# Fitting a two-helix minibinder to a DUF7344 domain

The binder covers a largely helical surface of a DUF7344 domain-containing protein. Leucine, valine and aromatic side chains make up the middle of this patch, with a loop on one side and charged residues around the rim. The binder is a 68-residue miniprotein that lays two helices across it. All structures and outcomes here are computed, and none has been checked by experiment.

Target sequence: MSRNERSRISTVDDVHDGLFLTPVSVDRLFDVLAHPGRRYLLAYLLEHEEASCYELVEHVLDRTDVYEDRSEGEIRGQLVETFRETHLPVLDDAGFVTYNEETDLVRPTVAARSIEPFLELAKEYQQEYVDRAVPS

Starting binder: SREAYLEFLAEFRREFNRRSTEDFLEDLRRSSDDDEDDDEERIRRFRRFMERLNKKLEEIAEDYLRNN

Here is the predicted structure of the unmutated complex.
Amino acid sequence: MSRNERSRISTVDDVHDGLFLTPVSVDRLFDVLAHPGRRYLLAYLLEHEEASCYELVEHVLDRTDVYEDRSEGEIRGQLVETFRETHLPVLDDAGFVTYNEETDLVRPTVAARSIEPFLELAKEYQQEYVDRAVPS
Amino acid sequence: SREAYLEFLAEFRREFNRRSTEDFLEDLRRSSDDDEDDDEERIRRFRRFMERLNKKLEEIAEDYLRNN
Repeated sequence: MSRNERSRISTVDDVHDGLFLTPVSVDRLFDVLAHPGRRYLLAYLLEHEEASCYELVEHVLDRTDVYEDRSEGEIRGQLVETFRETHLPVLDDAGFVTYNEETDLVRPTVAARSIEPFLELAKEYQQEYVDRAVPS
Repeated sequence: SREAYLEFLAEFRREFNRRSTEDFLEDLRRSSDDDEDDDEERIRRFRRFMERLNKKLEEIAEDYLRNN
């Protein structure tokens, strides 16, 4: 019993290699970074190290044109729901954040720091994409 | 490991180039019209964009090797 389990447990390097960015497939990384909301979430967390879901939503609201006829409170509520039900679970499952639903606190993982250069690439792609005037 | 990371970067580069080129060609087909100069400008901008981003991918690999 202990010989096999000891070997697997004592090889903490397998876990550390997982934190090194290699556990994330290329396809998974593209899926995670495909949504601008998730890109903004990761960028904010990498800069601030910790934030509540509510703080993350306020960050997005400050960068979004929500001044049309809709209530800011209604838009905020929708964003909080989307972050809690979709974006944070996706990021948590991919290993880029930890989300504590009891405290509402989100923290980036070591893996998130390893993908920061890819976040920069995604931002440049988005800027050029808008500049090329592909409407949708 | 170092080799696993570099293989990940190489695969990422291949997929990025493939996906970006496919998206660009699709956009070019949809918006193509008789304006030849507009299409030429779009192609030049895309080429420069891809060159810039592929250079950044090479720099990511170089920075990793320098620090690891």

Each mutant is built from and compared with the reference, the best design up to that point. Changes are always made in the binder, and target residues are identified as such.

## Mutant 1

F8->W and F12->M alter the first helix, and R52->S the second. F8 rests on target S25, V26, L29 and F118, F12 covers target V26, L29, F30, F118 and L121, and R52 forms salt bridges with target E124 and E128.

Together the changes are predicted to destabilize the complex. No reliable pose emerges, and the cost cannot be assigned to any one of them.

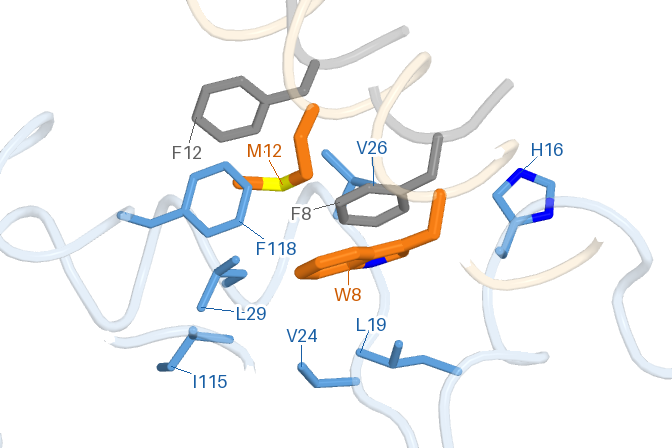
F8->W and F12->M near target V26, L29 and F118, with old side chains in gray, new ones in orange and target residues in blue. Dashes in these pictures mark polar contacts in a single prediction; a bond that most other predictions lack is treated as absent in the text.

## Mutant 2

F12->L replaces the central ring, and E15->W and D23->V remove acids. E15 lies on target V26 and F30, close to the like-charged target D27, while D23 hydrogen bonds to target Y125.

This set is computed to be unfavorable, and the binder's placement is uncertain. Losing the ring or the hydrogen bond could be responsible.

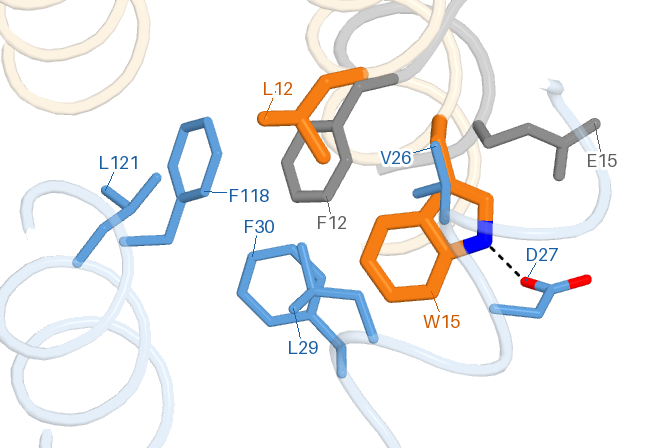
F12->L and E15->W with target V26, D27, F30 and F118.

## Mutant 3

L57->W enlarges a second-helix residue that sits against target L121.

Predicted stability is essentially unchanged, so the reference stays. The tryptophan reaches target F118 as well as L121, but L53 loses target L121 and R52 loses its salt bridge to target E128. Gains and losses may simply cancel.

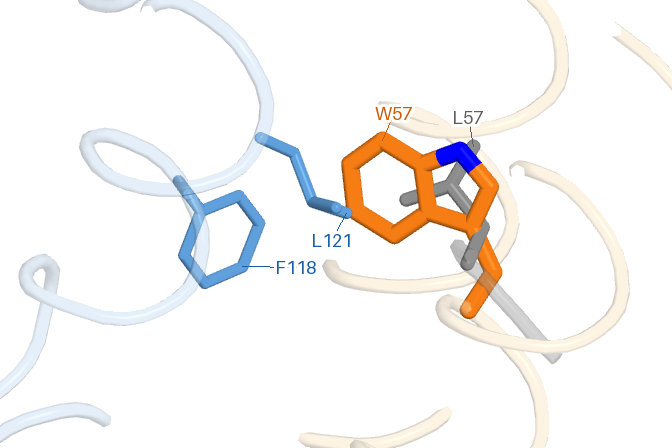
L57->W beside target F118 and L121.

## Mutant 4

The changes are F24->I, R42->E and K56->R. F24 has no consistent partner on the target, R42 is near the like-charged target R132, and K56 lies along target L121 and E124, pairing with the latter's charge.

The combination is predicted to destabilize the complex severely. Reversing the charge at 42 might seem to suit target R132, but without a dependable pose there are no contacts to explain the result.

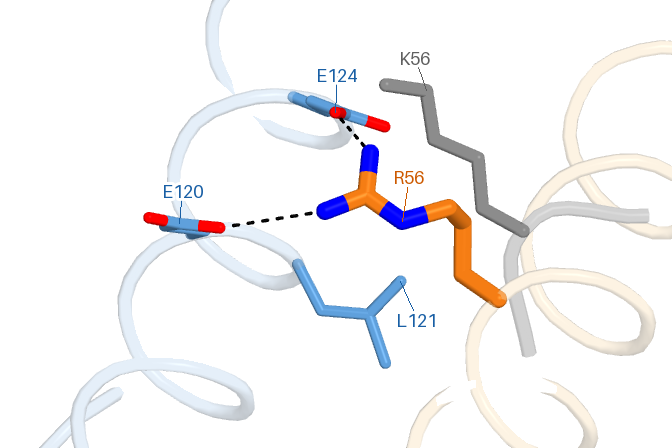
K56->R near target E120, L121 and E124.

## Mutant 5

F8->L trims the side chain resting on target S25, V26, L29 and F118. E11->D shortens a contact with target V26, and Y64->K replaces a ring that only grazes target F20.

The computed effect is strongly unfavorable, and the model cannot place the binder with confidence. Leucine may cover too little of the hydrophobic patch, though the other changes could contribute.

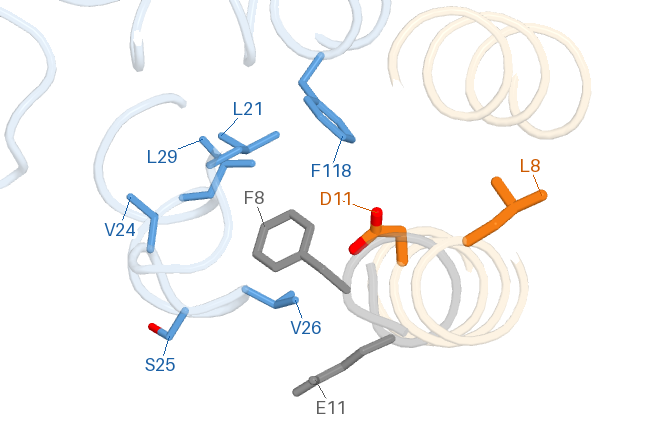
F8->L and E11->D, laid onto the earlier design's pose, with target S25, V26, L29 and F118.

## Mutant 6

E15->I and F16->V join K56->R. In the reference, E15 touches target V26 and F30, F16 spans target F30 and Y125, and K56 pairs with target E124.

These changes are predicted to destabilize the complex, and no clear binding mode is found. Valine offers less surface than phenylalanine, and β-branched residues are relatively poor helix formers, so either property may matter.

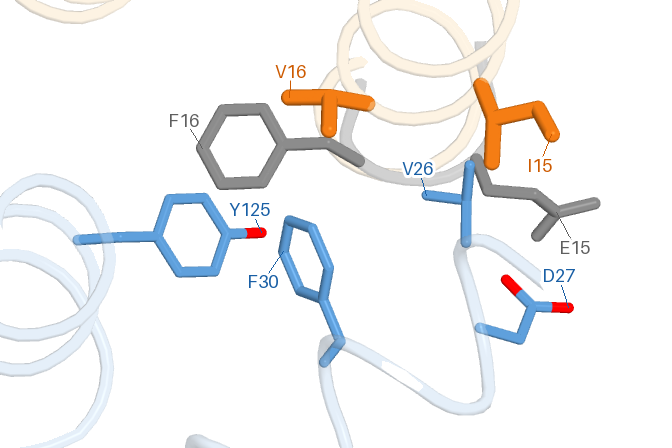
E15->I and F16->V near target V26, F30 and Y125.

## Mutant 7

This mutant combines S1->V, D27->L and K56->N. The binder's S1 and D27 just brush target D17 and Y129, respectively, whereas K56 makes its salt bridge to target E124.

The result is computed to be unfavorable, with the pose left unresolved. Asparagine is short and neutral, so loss of the salt bridge is a plausible but unproven cause.

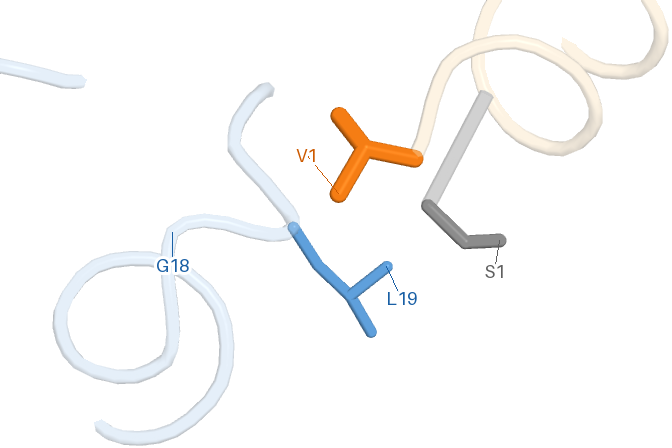
S1->V beside target G18 and L19.

## Mutant 8

S20->V puts a small hydrophobic group where serine meets target Y125.

The change is computed to be about neutral and is not kept. Valine still touches target Y125, but F16 loses contact with that ring, perhaps offsetting any benefit.

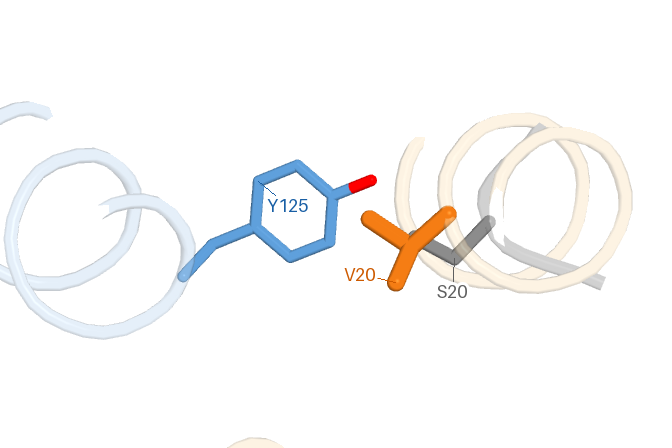
S20->V against target Y125.

## Mutant 9

R45->T, F49->Y and Y64->L all fall in the second helix. R45 has no stable target contact, F49 lies against target Y125 and E128, and Y64 skims target F20.

The prediction is a destabilized complex with no trustworthy pose. The added hydroxyl at 49 alters the most engaged of these residues, but its effect is not isolated.

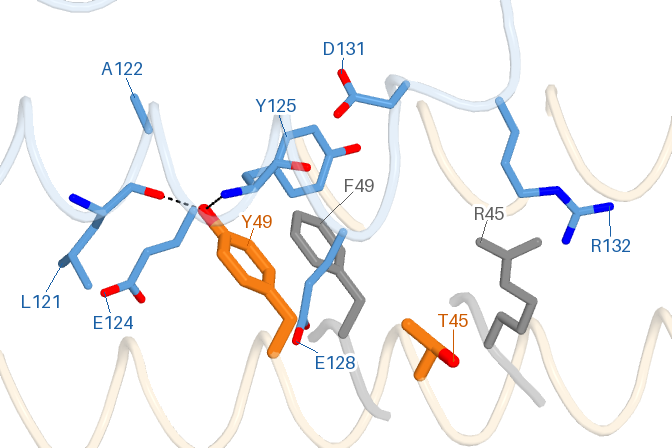
F49->Y and R45->T near target Y125, E128 and R132.

## Mutant 10

F8->W is now made alone, at the position facing target S25, V26, L29 and F118.

It is predicted to stabilize the complex greatly, and this mutant becomes the reference. W8 retains target V26, L29 and F118, reaches target L19, and hydrogen bonds to the backbone of target V24. The pose shifts, bringing Y5 onto target L19, F24 onto target R132 and F49 onto target E124, while R52 releases target E128.

Indole offers both a broader hydrophobic face and an NH donor, which probably suits a site where nonpolar side chains border exposed loop backbone. In mutant 1, the accompanying changes apparently outweighed this benefit.

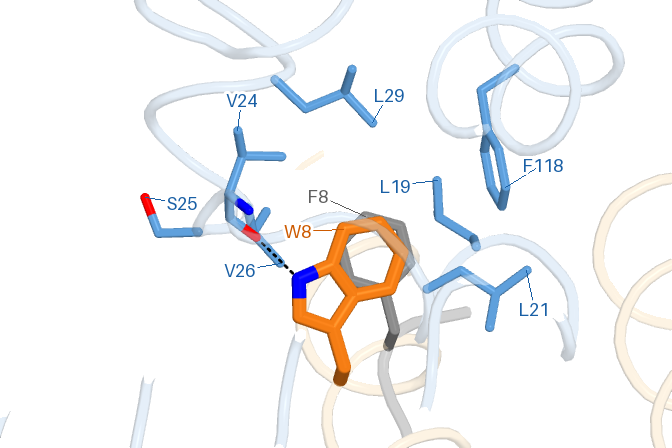
F8->W among target L19, V24, V26, L29 and F118.

## Mutant 11

W8->I replaces the indole that contacts target L19, V26, L29 and F118 and bonds to the target V24 backbone.

On its own, this is computed to be highly unfavorable, and a well-defined pose is lost. Isoleucine has neither a broad ring nor a side-chain donor. Together with the leucine in mutant 5, it suggests that hydrophobicity alone is not enough here.

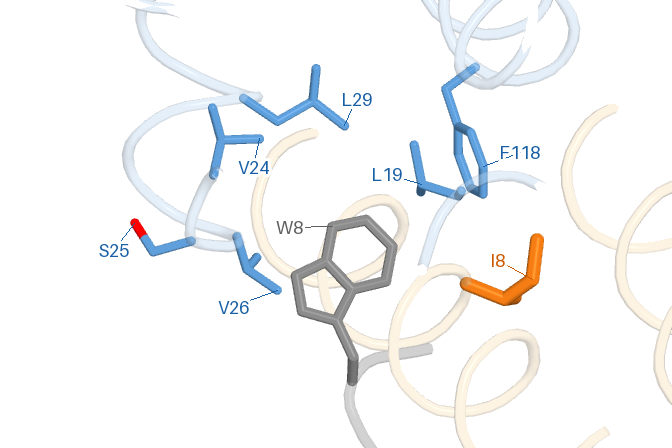
W8->I, laid onto the earlier design's pose, with target V24, V26, L29 and F118.

## Mutant 12

The changes are E15->Q, F24->M and R52->P. E15 sits on target V26 and F30 near target D27, F24 leans on target R132, and R52 pairs with target E124.

A large destabilization is predicted, with no convincing placement of the binder. Proline is the natural suspect, since it removes a salt bridge and interrupts helical hydrogen bonding, but it is not tested alone.

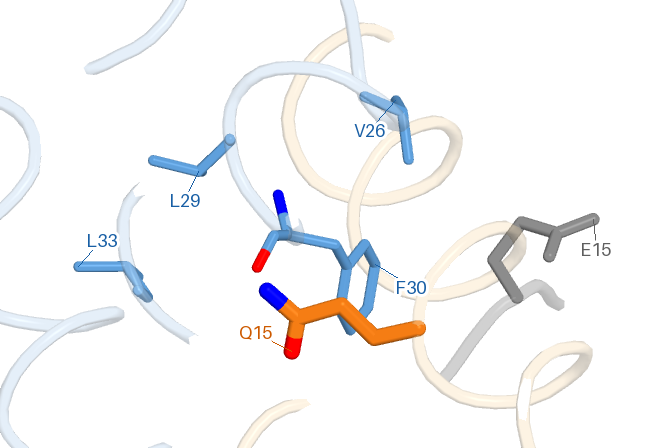
E15->Q, laid onto the earlier design's pose, near target V26 and F30.

## Mutant 13

F12->Y adds a hydroxyl to the ring covering target V26, L29, F30, F118 and L121. With it come S20->V, facing target Y125, and L53->I, facing target L121 and E124.

The set is computed to be favorable, and all three changes enter the reference. Y12 keeps the same partners, V20 touches target Y125 and Y129, and I53 makes only glancing contact. In the shifted pose, F49 gains target Y129 and K56 gains target L121. However, Y5 and W8 leave target L19, R19 loses its salt bridge to target D27, and R45 approaches the like-charged target R132.

Closer packing around target Y129 may explain the gain. No single change can claim it, and S20->V alone was neutral in the starting design.

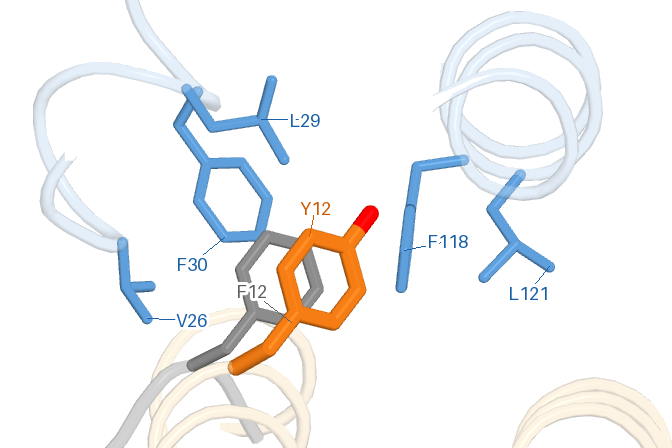
F12->Y with target V26, L29, F30, F118 and L121.

## Mutant 14

Y12->L removes the central ring, while V20->M and D23->M put methionines opposite target Y125 and Y129. V20 and D23 both touch target Y129, and D23 hydrogen bonds to target Y125.

This is predicted to destabilize the complex sharply. L12 no longer reaches target L29 or L121, both methionines touch only target Y125, and F16 loses target L121 and Y125. The thinner packing probably matters, consistent with the setbacks in the other mutants lacking a ring at 12.

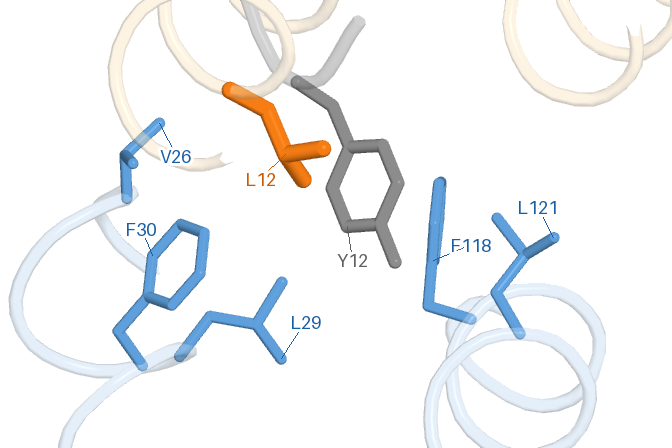
Y12->L with target V26, L29, F30, F118 and L121.

## Mutant 15

This mutant brings together D23->Q, F46->Y and I53->V. D23 bonds to target Y125 and touches target Y129, F46 grazes target Y129, and I53 lightly contacts target L121 and E124.

The changes are predicted to stabilize the complex, giving a new reference. Q23 keeps target Y129 without the hydrogen bond to target Y125, Y46 remains marginal, and V53 settles against target L121. Valine may fit better at 53, although the contacts do not clearly explain the gain. The hydrogen bond appears dispensable in this combination.

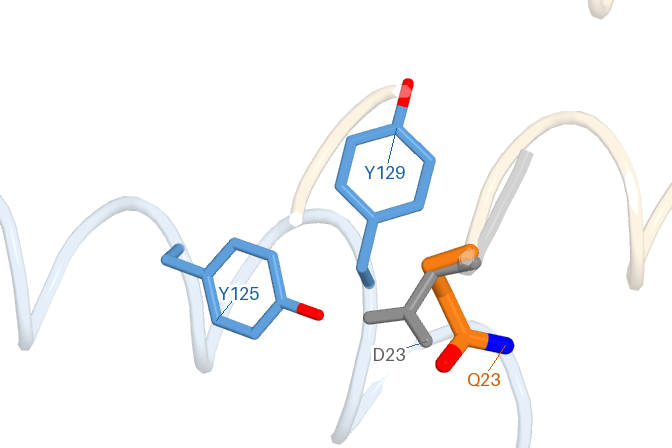
D23->Q beside target Y125 and Y129.

## Mutant 16

K56->Y substitutes a ring for the lysine that lies on target L121 and forms a salt bridge with target E124.

The change is computed to be very unfavorable. The binder adopts a different pose, with Y56 against target L19, P117 and F118. Removing the positive charge likely loses an interaction that helps hold the second helix in register, though the ring's bulk may also count.

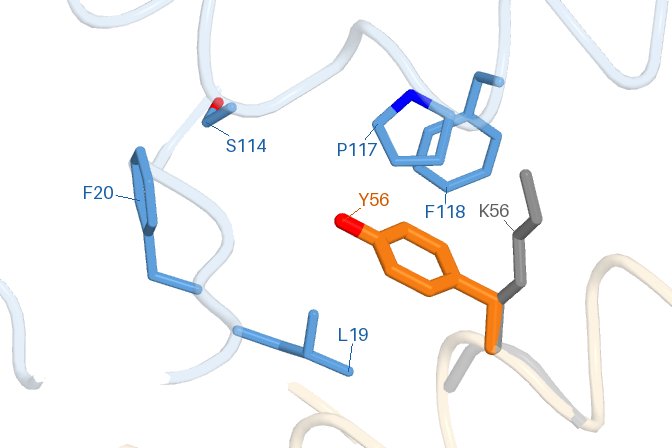
K56->Y, with the old binder laid onto the new pose, near target L19, P117 and F118.

## Mutant 17

K56->R offers another side chain to the same partners, target L121 and E124.

Predicted stability hardly moves, and lysine stays. Arginine preserves the salt bridge and the contact with target L121, suggesting that either long, positive residue will serve. The setbacks in mutants 4 and 6 therefore probably arose from their other changes, although the reference differed then.

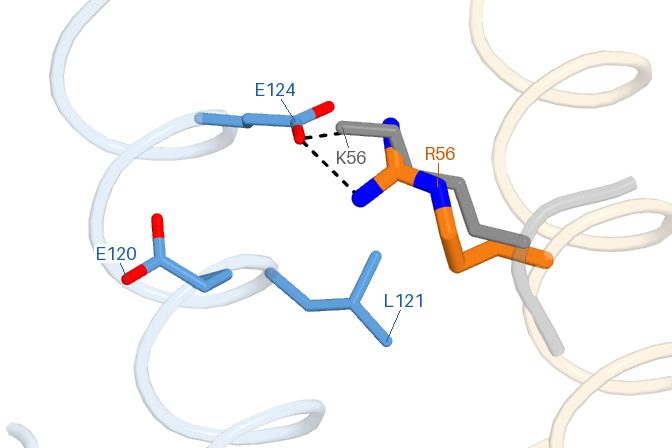
K56->R with target E120, L121 and E124.

## Mutant 18

The changes are Y5->R, R19->I and F49->Y. Y5 rests on target F20, R19 on target F30, and F49 on target E124, Y125, E128 and Y129.

The complex is predicted to be greatly destabilized. R5 keeps target F20 and hydrogen bonds to the target L19 backbone, and I19 keeps target F30. Yet Y49 and K56 lose packing against target E124, E15 leaves target V26, F16 leaves target Y125, and E11 nears the like-charged target D27. These scattered losses may outweigh the new bond. Tyrosine at 49 also appeared in mutant 9, but never alone.

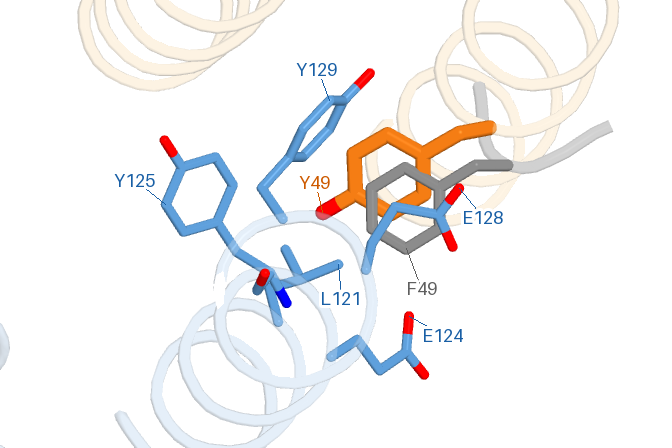
F49->Y with target E124, Y125, E128 and Y129.

## Mutant 19

S1->V, Y64->W and N68->Y alter the binder's ends. S1 brushes target F20, while Y64 and N68 brush target L19.

The combination is computed to be unfavorable. V1 has no lasting contact, W64 only skims target L19 and F20, and Y68 packs against both, while K56 loses packing on target E124. Extra aromatic contact at this edge seems insufficient, though the contacts leave the cause unclear.

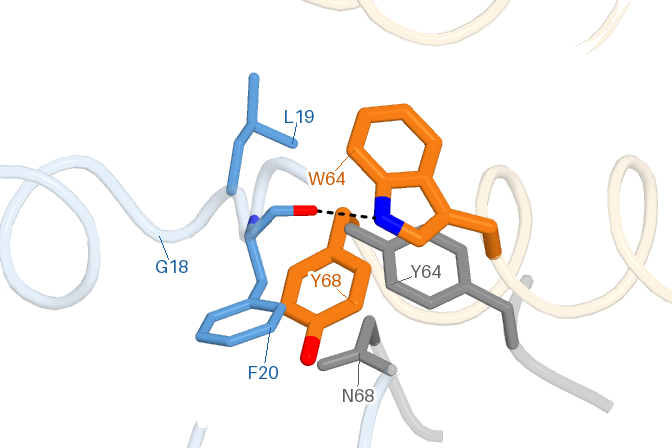
N68->Y and Y64->W near target G18, L19 and F20.

## The resulting design

Mutant 15 is the best overall, carrying F8->W, F12->Y, S20->V, D23->Q, F46->Y and L53->V relative to the start. Its complex is predicted to be far more stable, and its interface is modelled with confidence.

Final binder: SREAYLEWLAEYRREFNRRVTEQFLEDLRRSSDDDEDDDEERIRRYRRFMERVNKKLEEIAEDYLRNN

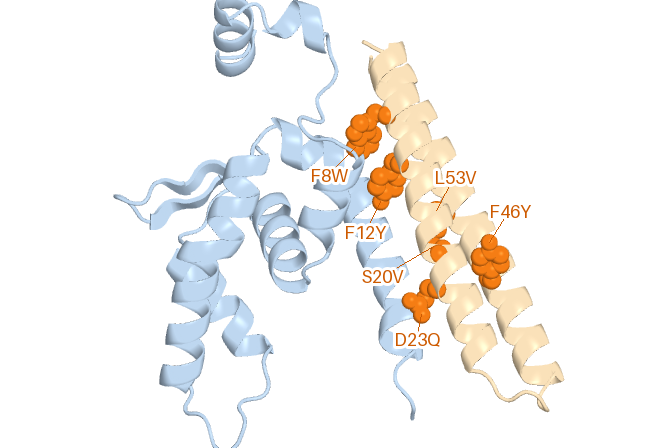
The whole final complex, with the target in pale blue, the binder in pale orange and the side chains that differ from the start as orange spheres.

## What this target wants

The predictions favor a row of aromatic residues on the binder's first helix. The clearest preference is tryptophan at 8, covering target V26, L29 and F118 and bonding to the target V24 backbone. Tyrosine or phenylalanine at 12 covers the hydrophobic center, and F16 spans target F30, L121 and Y125. V20 and Q23 extend the interface to target Y129, though their benefit appears only in combinations.

On the second helix, the favored design has F49 against target Y125 and Y129, and the aliphatic V53, L57 and I60 along target L121, F118 and P117. Positive side chains meet the acidic rim: lysine or arginine at 56 and R52 pair with target E124, and R45 with target E128.

The predictions argue most directly against a smaller aliphatic residue at 8 and tyrosine at 56. With less certainty, because these changes came in groups, they also discourage removing the rings at 12 and 16, adding a hydroxyl at 49, placing proline in the second helix, and adding bulk at the binder's ends.